Designing an antibody against a PqqD family chaperone

The target, a PqqD family peptide modification chaperone from Intrasporangium: MSGYGATTVVRLGPVVDVLTTDQGTVALVERQVGHQVVRVSDLGSVVLELLEAGPATVAQVAARLVEVYGAPPDSDAVEATAKALGDMSRTGLISAEKPGAQRP

The starting antibody Fv: VH: QVQLKESGPGLVAPSQSLSITCTVSGFSLTDYSVSWIRQPPGKGLEWLGVIHFNGNPNYNSAFLSRLSISKDNSKSQVFLKMNSLQTDDTAIYYCVRKMYPMLVVWGAGTTVTVSS VL: DVLMTQTPLSLPVSLGDQASISCRSSQSLQFSENINRLEWYLQKPGQSPQLLIYKASKRASGVPDRFSGSGSGTDFTLKINRVEAEDLGLYYCFQSLKFPYTFGGGTKLEIK

Predicted complex (target, then binder):
Amino acid sequence: MSGYGATTVVRLGPVVDVLTTDQGTVALVERQVGHQVVRVSDLGSVVLELLEAGPATVAQVAARLVEVYGAPPDSDAVEATAKALGDMSRTGLISAEKPGAQRP
Amino acid sequence: QVQLKESGPGLVAPSQSLSITCTVSGFSLTDYSVSWIRQPPGKGLEWLGVIHFNGNPNYNSAFLSRLSISKDNSKSQVFLKMNSLQTDDTAIYYCVRKMYPMLVVWGAGTTVTVSS
Amino acid sequence: DVLMTQTPLSLPVSLGDQASISCRSSQSLQFSENINRLEWYLQKPGQSPQLLIYKASKRASGVPDRFSGSGSGTDFTLKINRVEAEDLGLYYCFQSLKFPYTFGGGTKLEIK
């Protein structure tokens, strides 16, 4: 469950489309066979919007979430963000780059 | 079906406090933020503030000293409290579900008249 | 705070006319290269406001294609091709980039 550090880079997963209606926001996520409709939380919508511009570190995502929602009341912002990104990764909305793949 | 319903006092005397309750259904307050917006008679819309899914509020700076927004997640209720009312606080008050970044589902509004 | 200025304040039209409403912000509303945090709302008589356009140019679900939004940065326009009676009411632009979020002053679309 844990595992993302402040410098971990995340990017959009295989999201084909995002639809926002008065019933909520859903994403169409590509699978090896077909597609799956995944519900997107309001926090998730902020993350997806940020990552449309390109990959970001967990720290950069946390900074954006603090700008929108303020610091989480009882937890560290980076830790809370890492947890939320982990949840989003399990549904295919985002993915993490592997450590050591970076070439500056 | 997503719905928001405002319930307020109708008539309030100057210098008193306003309390409005927004009861929501069809979504969880732990998933979405709720904004408060008002419309004075014959005037435009004014954004008052928001309470986020995590319980943090943000307020319009013009109201910061006298406005508070809170919620009870288990009761699906959002509360607006405004102190030191004056006659120019007469308005229709709306609660609106924020679905980032837009204001998608609006309540019908509740009219508050501030008059002696 | 970001000041939102709408013009005109009142826009009398005949049915079937094209209508154009301007919104100017005191600061850029550009979040990223392709995203501007500008929305348009319509309040029909006796109703709550309803979303028409988001991200400056995207129509909300169920909004007729005679409505179009354009612009970026600080200058935005809402156009209505061939105004219908159901389009009459108050139009507001709204910025959702920086707290506090702010509305424009409104434009009343009405029959001549």

The target site spans a helical face (Asp42 to Ala53 and Arg64 to Tyr69), the loop from Gly70 to Pro73, and a strand and turn from Leu19 to Thr25. Antibody residues are labeled heavy or light and numbered sequentially along each chain; unlabeled residues are the target's. Every structure and outcome here is a computer prediction, with no laboratory measurement behind it. Each round modifies the parent sequence, the best design so far, and is compared with it.

Round 1 makes heavy Lys98Arg, and the ranking is essentially unchanged. The lysine in CDR-H3 only grazes Asp42. Arginine keeps the charge and also brushes Val68, but forms nothing substantial. The parent sequence stays.

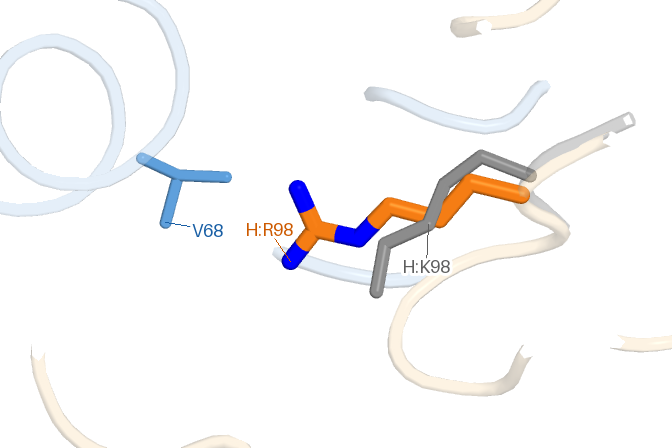
Heavy Lys98Arg beside target Val68, with the old side chain gray, the new one orange and target residues blue. These views use one predicted model apiece and draw its polar contacts as dashes; the discussion ignores those that don't recur across predictions.

In round 2, heavy Asn56Tyr ranks far lower. The small CDR-H2 amide hydrogen-bonds to the backbone of Tyr69 and Ala71, whereas tyrosine merely skims Tyr69. Heavy His52 also loses its bond to the Val68 backbone. A bulky ring probably cannot sit where the amide meets the main chain.

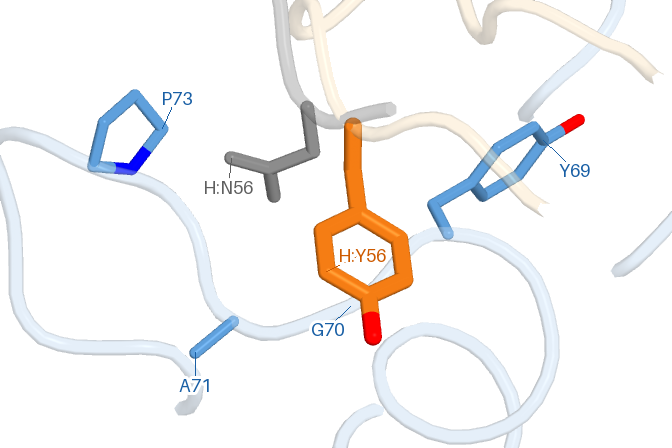
Heavy Asn56Tyr with target Tyr69, Gly70, Ala71 and Pro73.

Round 3 tries heavy Arg97Gln, which comes out ahead in the prediction. Arginine at the base of CDR-H3 hydrogen-bonds to the Asp22 backbone, while the shorter, neutral glutamine hardly reaches that residue. The contacts do not explain the gain. This design becomes the parent sequence.

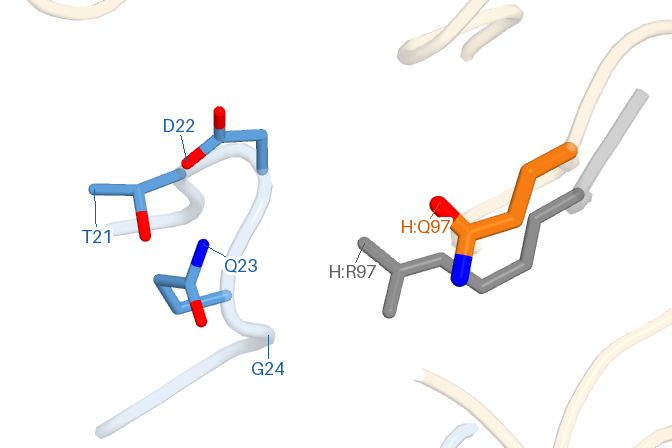
Heavy Arg97Gln with target Thr21 to Gly24.

Round 4 combines heavy Phe53His + heavy Tyr100His + light Phe31Leu + light Ser61Gly, and the predicted effect is negative. Heavy Tyr100, in CDR-H3, lies against Ser45, Val46, Glu49 and Val68 and hydrogen-bonds to Glu49 and Arg64. Histidine keeps the Glu49 bond but loses Arg64 and some packing. Light Leu31 also lets go of Arg64, while the other two positions change little. The smaller ring at heavy 100 is a plausible cause, though it is not isolated.

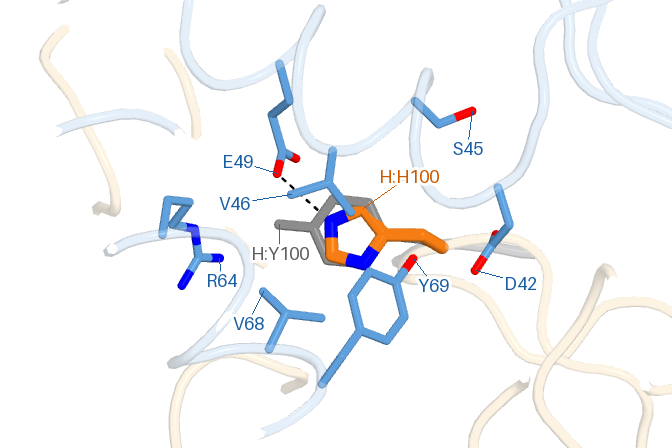
Heavy Tyr100His with target Asp42, Ser45, Val46, Glu49, Arg64 and Val68.

With heavy Ser33Asn in round 5, the modelled interaction gets much weaker. The CDR-H1 serine lightly touches Tyr69. Asparagine gains a hydrogen bond to Asp42, and light Ile35 gains packing on Glu49, but heavy Asn54 loses a bond to the Tyr69 backbone. The larger side chain may nudge CDR-H2 out of place.

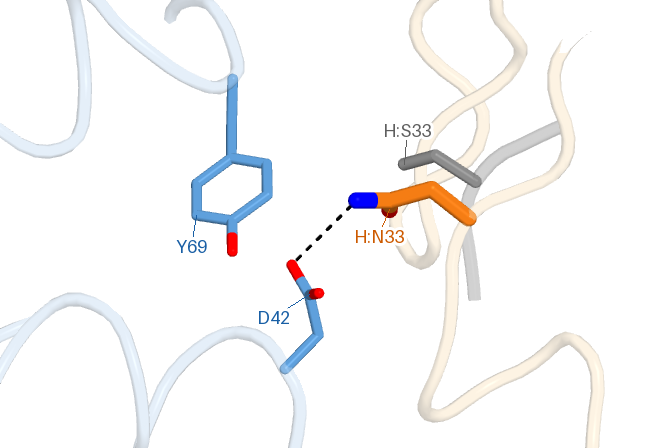
Heavy Ser33Asn with target Asp42 and Tyr69.

Round 6, heavy His52Trp + heavy Phe53Trp + heavy Asn56Thr + light Phe31Val, is computed to be strongly unfavorable. The original heavy residues hold the stretch from Val68 to Ala71 through packing and backbone hydrogen bonds. The variant cannot be placed reliably on the target, so its contacts are unknown. Adjacent tryptophans may crowd CDR-H2, but no single substitution can be blamed.

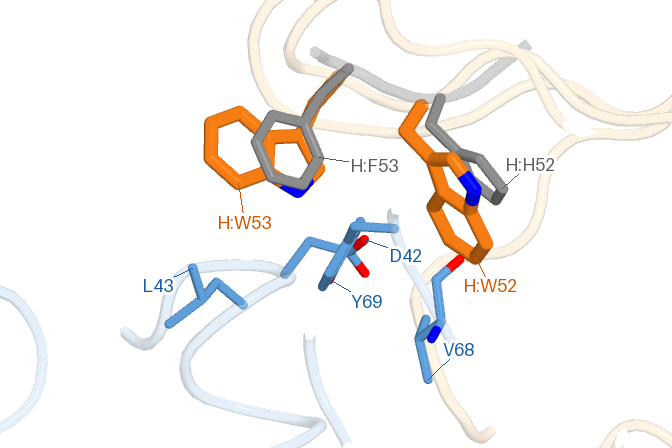
Heavy His52Trp + heavy Phe53Trp with target Asp42, Leu43, Val68 and Tyr69.

In round 7, heavy Tyr100Gly falls far behind in the prediction. Glycine keeps the backbone bond to Asp42 and adds one to Ser45, but the ring's packing and the bonds to Glu49 and Arg64 vanish. Heavy Met99 leaves Thr20 and Asp22, and CDR-H1 finds new backbone bonds. The interface appears to rearrange without its anchor.

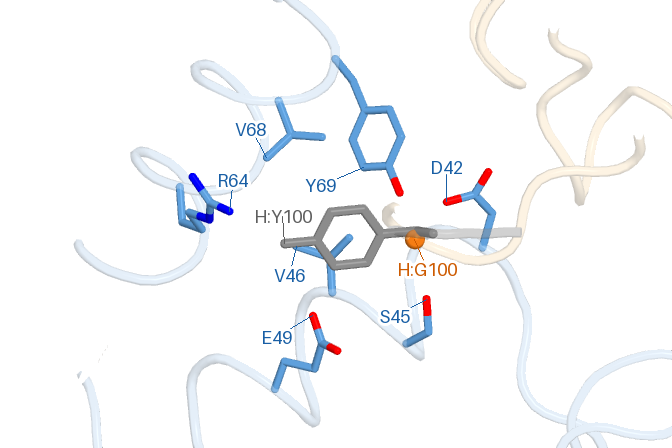
Heavy Tyr100Gly with target Asp42, Ser45, Val46, Glu49, Arg64 and Val68.

Round 8 tests light Phe31Leu alone, and it ranks about level. Phenylalanine in CDR-L1 rests on Glu49 and Arg64. Leucine keeps only Glu49, which light Ile35 now also covers. The ring seems dispensable, suggesting that the loss in round 4 involves the other substitutions. The parent sequence is retained.

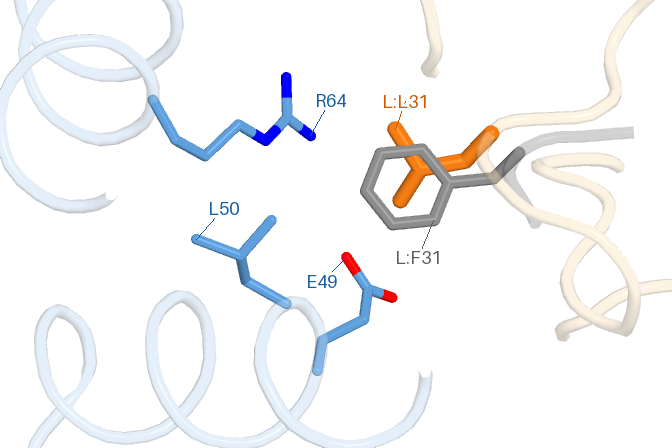
Light Phe31Leu with target Glu49, Leu50 and Arg64.

For heavy Val105Arg in round 9, the predicted effect is neutral. Packing on Asp22 becomes a salt bridge and light Ile35 settles on Glu49, while light Lys55 loses its salt bridge to Glu52. These changes may cancel, and the substitution is not kept.

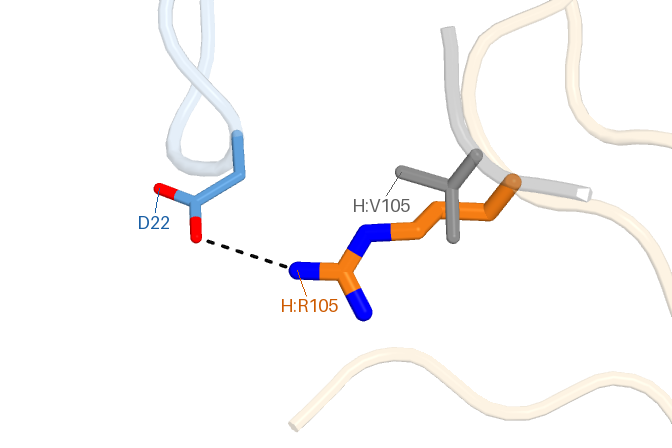
Heavy Val105Arg with target Asp22.

Round 10 makes heavy Phe53Pro + heavy Lys98Gln + heavy Tyr100Ile + heavy Pro101Tyr and ranks much lower. Proline at heavy 53 gives up Tyr69, and Gln98 remains marginal. Ile100 packs against Asp42 and Ser45 but no longer reaches Glu49 or Arg64. The new heavy Tyr101 meets Val68, yet a ring one position along evidently does not rescue this combination.

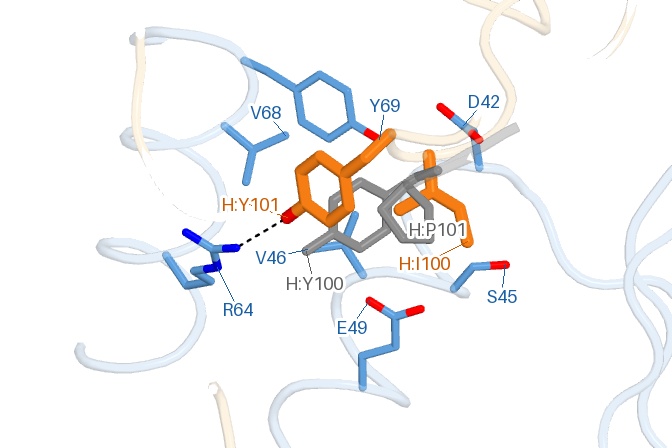
Heavy Tyr100Ile + heavy Pro101Tyr with target Asp42, Ser45, Glu49, Arg64 and Val68.

In round 11, heavy Lys98Arg + light Phe31Met + light Arg37Thr + light Ser61Tyr is computed to be favorable. Light Arg37 pairs with Glu49 but sits near the like-charged Arg64; threonine withdraws from both, and light Lys55 takes up the Glu49 salt bridge. Light Met31 stays on Glu49, joined by light Ile35. In CDR-L2, Tyr61 lies against Leu19 and Thr21, where serine only brushed the surface. Heavy Arg98 still just grazes Asp42. Less repulsion and added packing are plausible reasons, though neither is isolated. All four substitutions enter the parent sequence.

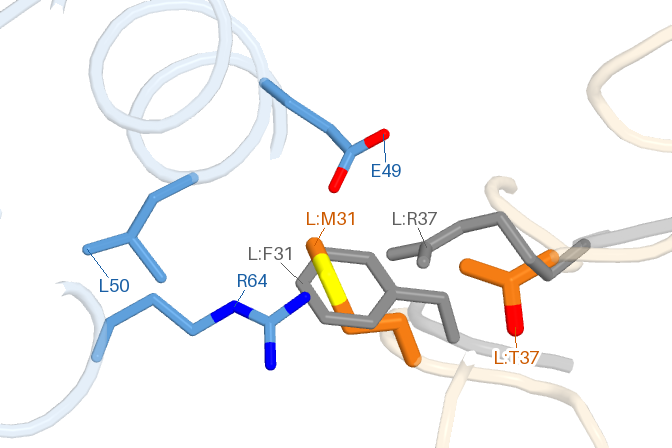
Light Phe31Met + light Arg37Thr with target Glu49, Leu50 and Arg64.

Round 12 makes heavy Tyr100Ile alone, and the predicted effect is strongly negative. Tyrosine's network across the helical face gives way to a complex with no dependable placement. Together with the histidine and glycine variants, this suggests a need for both the ring's reach and a polar tip, which a branched hydrocarbon lacks.

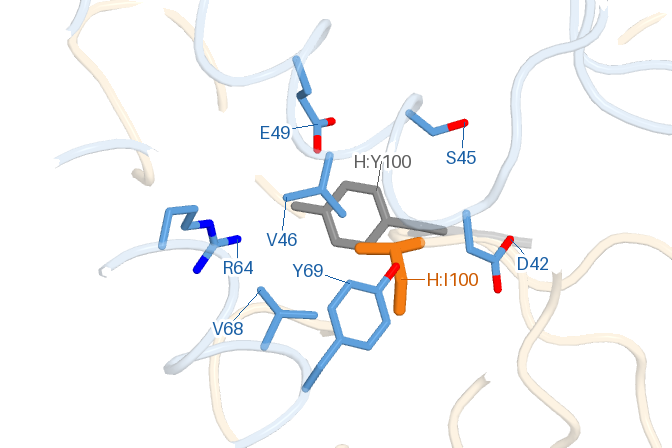
Heavy Tyr100Ile with target Asp42, Ser45, Val46, Glu49, Arg64 and Val68.

Round 13, heavy His52Phe + heavy Asn54Ser + light Ile35Arg + light Tyr61Pro, comes out far behind in the prediction. Phe52 still packs on Tyr69 but cannot hydrogen-bond to the Val68 backbone. Ser54 loosens from Pro73, and Pro61 from Leu19 and Thr21. Light Arg35 trades packing for a salt bridge to Glu52, while light Lys55 loses Glu49. Any of these losses could contribute.

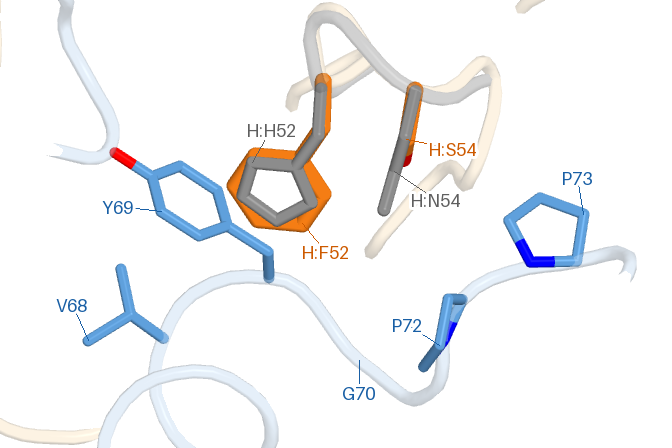
Heavy His52Phe + heavy Asn54Ser with target Val68, Tyr69, Gly70 and Pro73.

With heavy Asp31Tyr + heavy Val104Ile + light Tyr61Leu + light Phe99Ile in round 14, the modelled interaction weakens sharply. Heavy Tyr31 gains Ser41 and a backbone bond to Asp42, and heavy Ile104 moves from Asp22 to Gly24. Light Leu61 loses Leu19 but bonds to the Thr20 backbone, and light Ile99 drops its faint contacts. Heavy His52 loses its Val68 bond, and heavy Met99 leaves Thr20 and Asp22. The new contacts seem to come at the expense of the established fit.

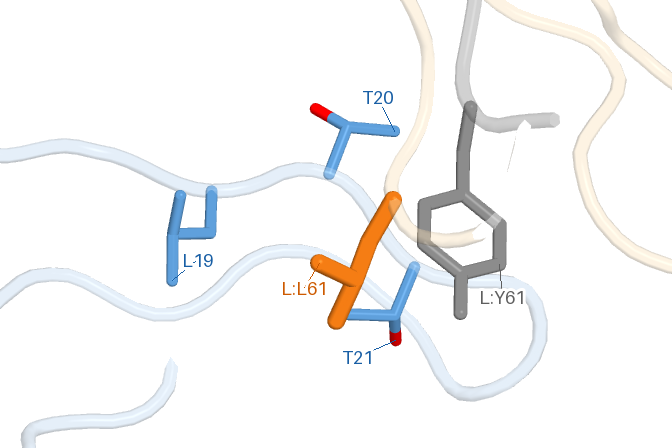
Light Tyr61Leu with target Leu19, Thr20 and Thr21.

In round 15, light Tyr101Pro ranks far lower. Neither residue at this CDR-L3 position makes lasting contact with the target. Although heavy Arg98 gains a salt bridge to Asp42, heavy Val104 comes off Asp22, and light Ile35 and Lys55 stop packing on Glu49. The effect is presumably indirect, with tyrosine supporting neighboring loops.

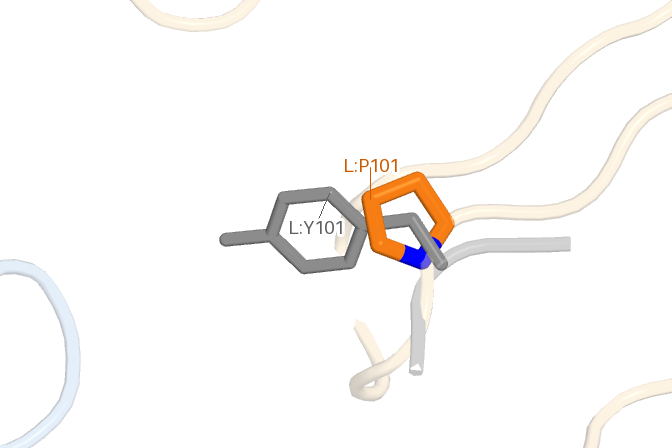
Light Tyr101Pro, with no target residue close enough to be drawn.

The best design is the parent sequence from round 11, carrying heavy Arg97Gln + heavy Lys98Arg + light Phe31Met + light Arg37Thr + light Ser61Tyr. It ranks far higher than the start, with a confidently predicted interface.

Its sequence: VH: QVQLKESGPGLVAPSQSLSITCTVSGFSLTDYSVSWIRQPPGKGLEWLGVIHFNGNPNYNSAFLSRLSISKDNSKSQVFLKMNSLQTDDTAIYYCVQRMYPMLVVWGAGTTVTVSS VL: DVLMTQTPLSLPVSLGDQASISCRSSQSLQMSENINTLEWYLQKPGQSPQLLIYKASKRAYGVPDRFSGSGSGTDFTLKINRVEAEDLGLYYCFQSLKFPYTFGGGTKLEIK

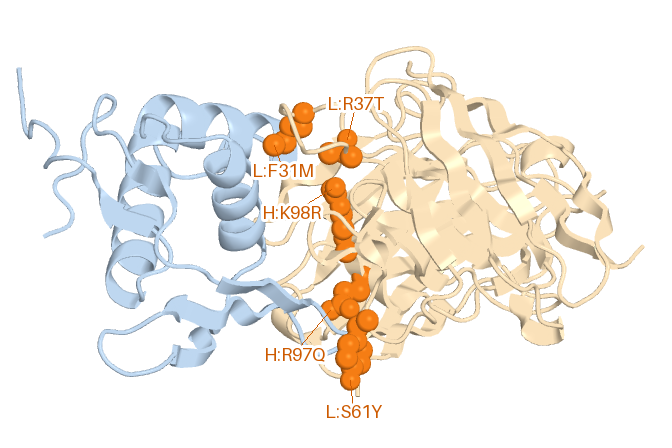
The whole final complex, with the target pale blue, the antibody pale orange and side chains that differ from the start as orange spheres.

The predictions favor tyrosine at heavy 100, its ring against Val46 and Val68 and its polar tip reaching Glu49 and Arg64. Along Val68 to Ala71, they favor compact hydrogen-bonding side chains, heavy His52 and Asn56, beside aromatic Phe53. Nonpolar heavy Met99, Met102, Val104 and Val105 cover the turn around Asp22, although position 105 also accepts arginine, and glutamine is preferred to arginine at heavy 97. With less certainty, since the changes come together, the predictions favor an aromatic at light 61 against Leu19, and light Lys55 pairing with Glu49 and Glu52 while light 37 stays small and neutral. Light 31 tolerates more than one hydrophobic residue.

The predictions disfavor shrinking heavy 100, adding bulk at heavy 33 or 56, and putting proline at light 101. A new hydrogen bond or salt bridge is not expected to help when it displaces these existing contacts.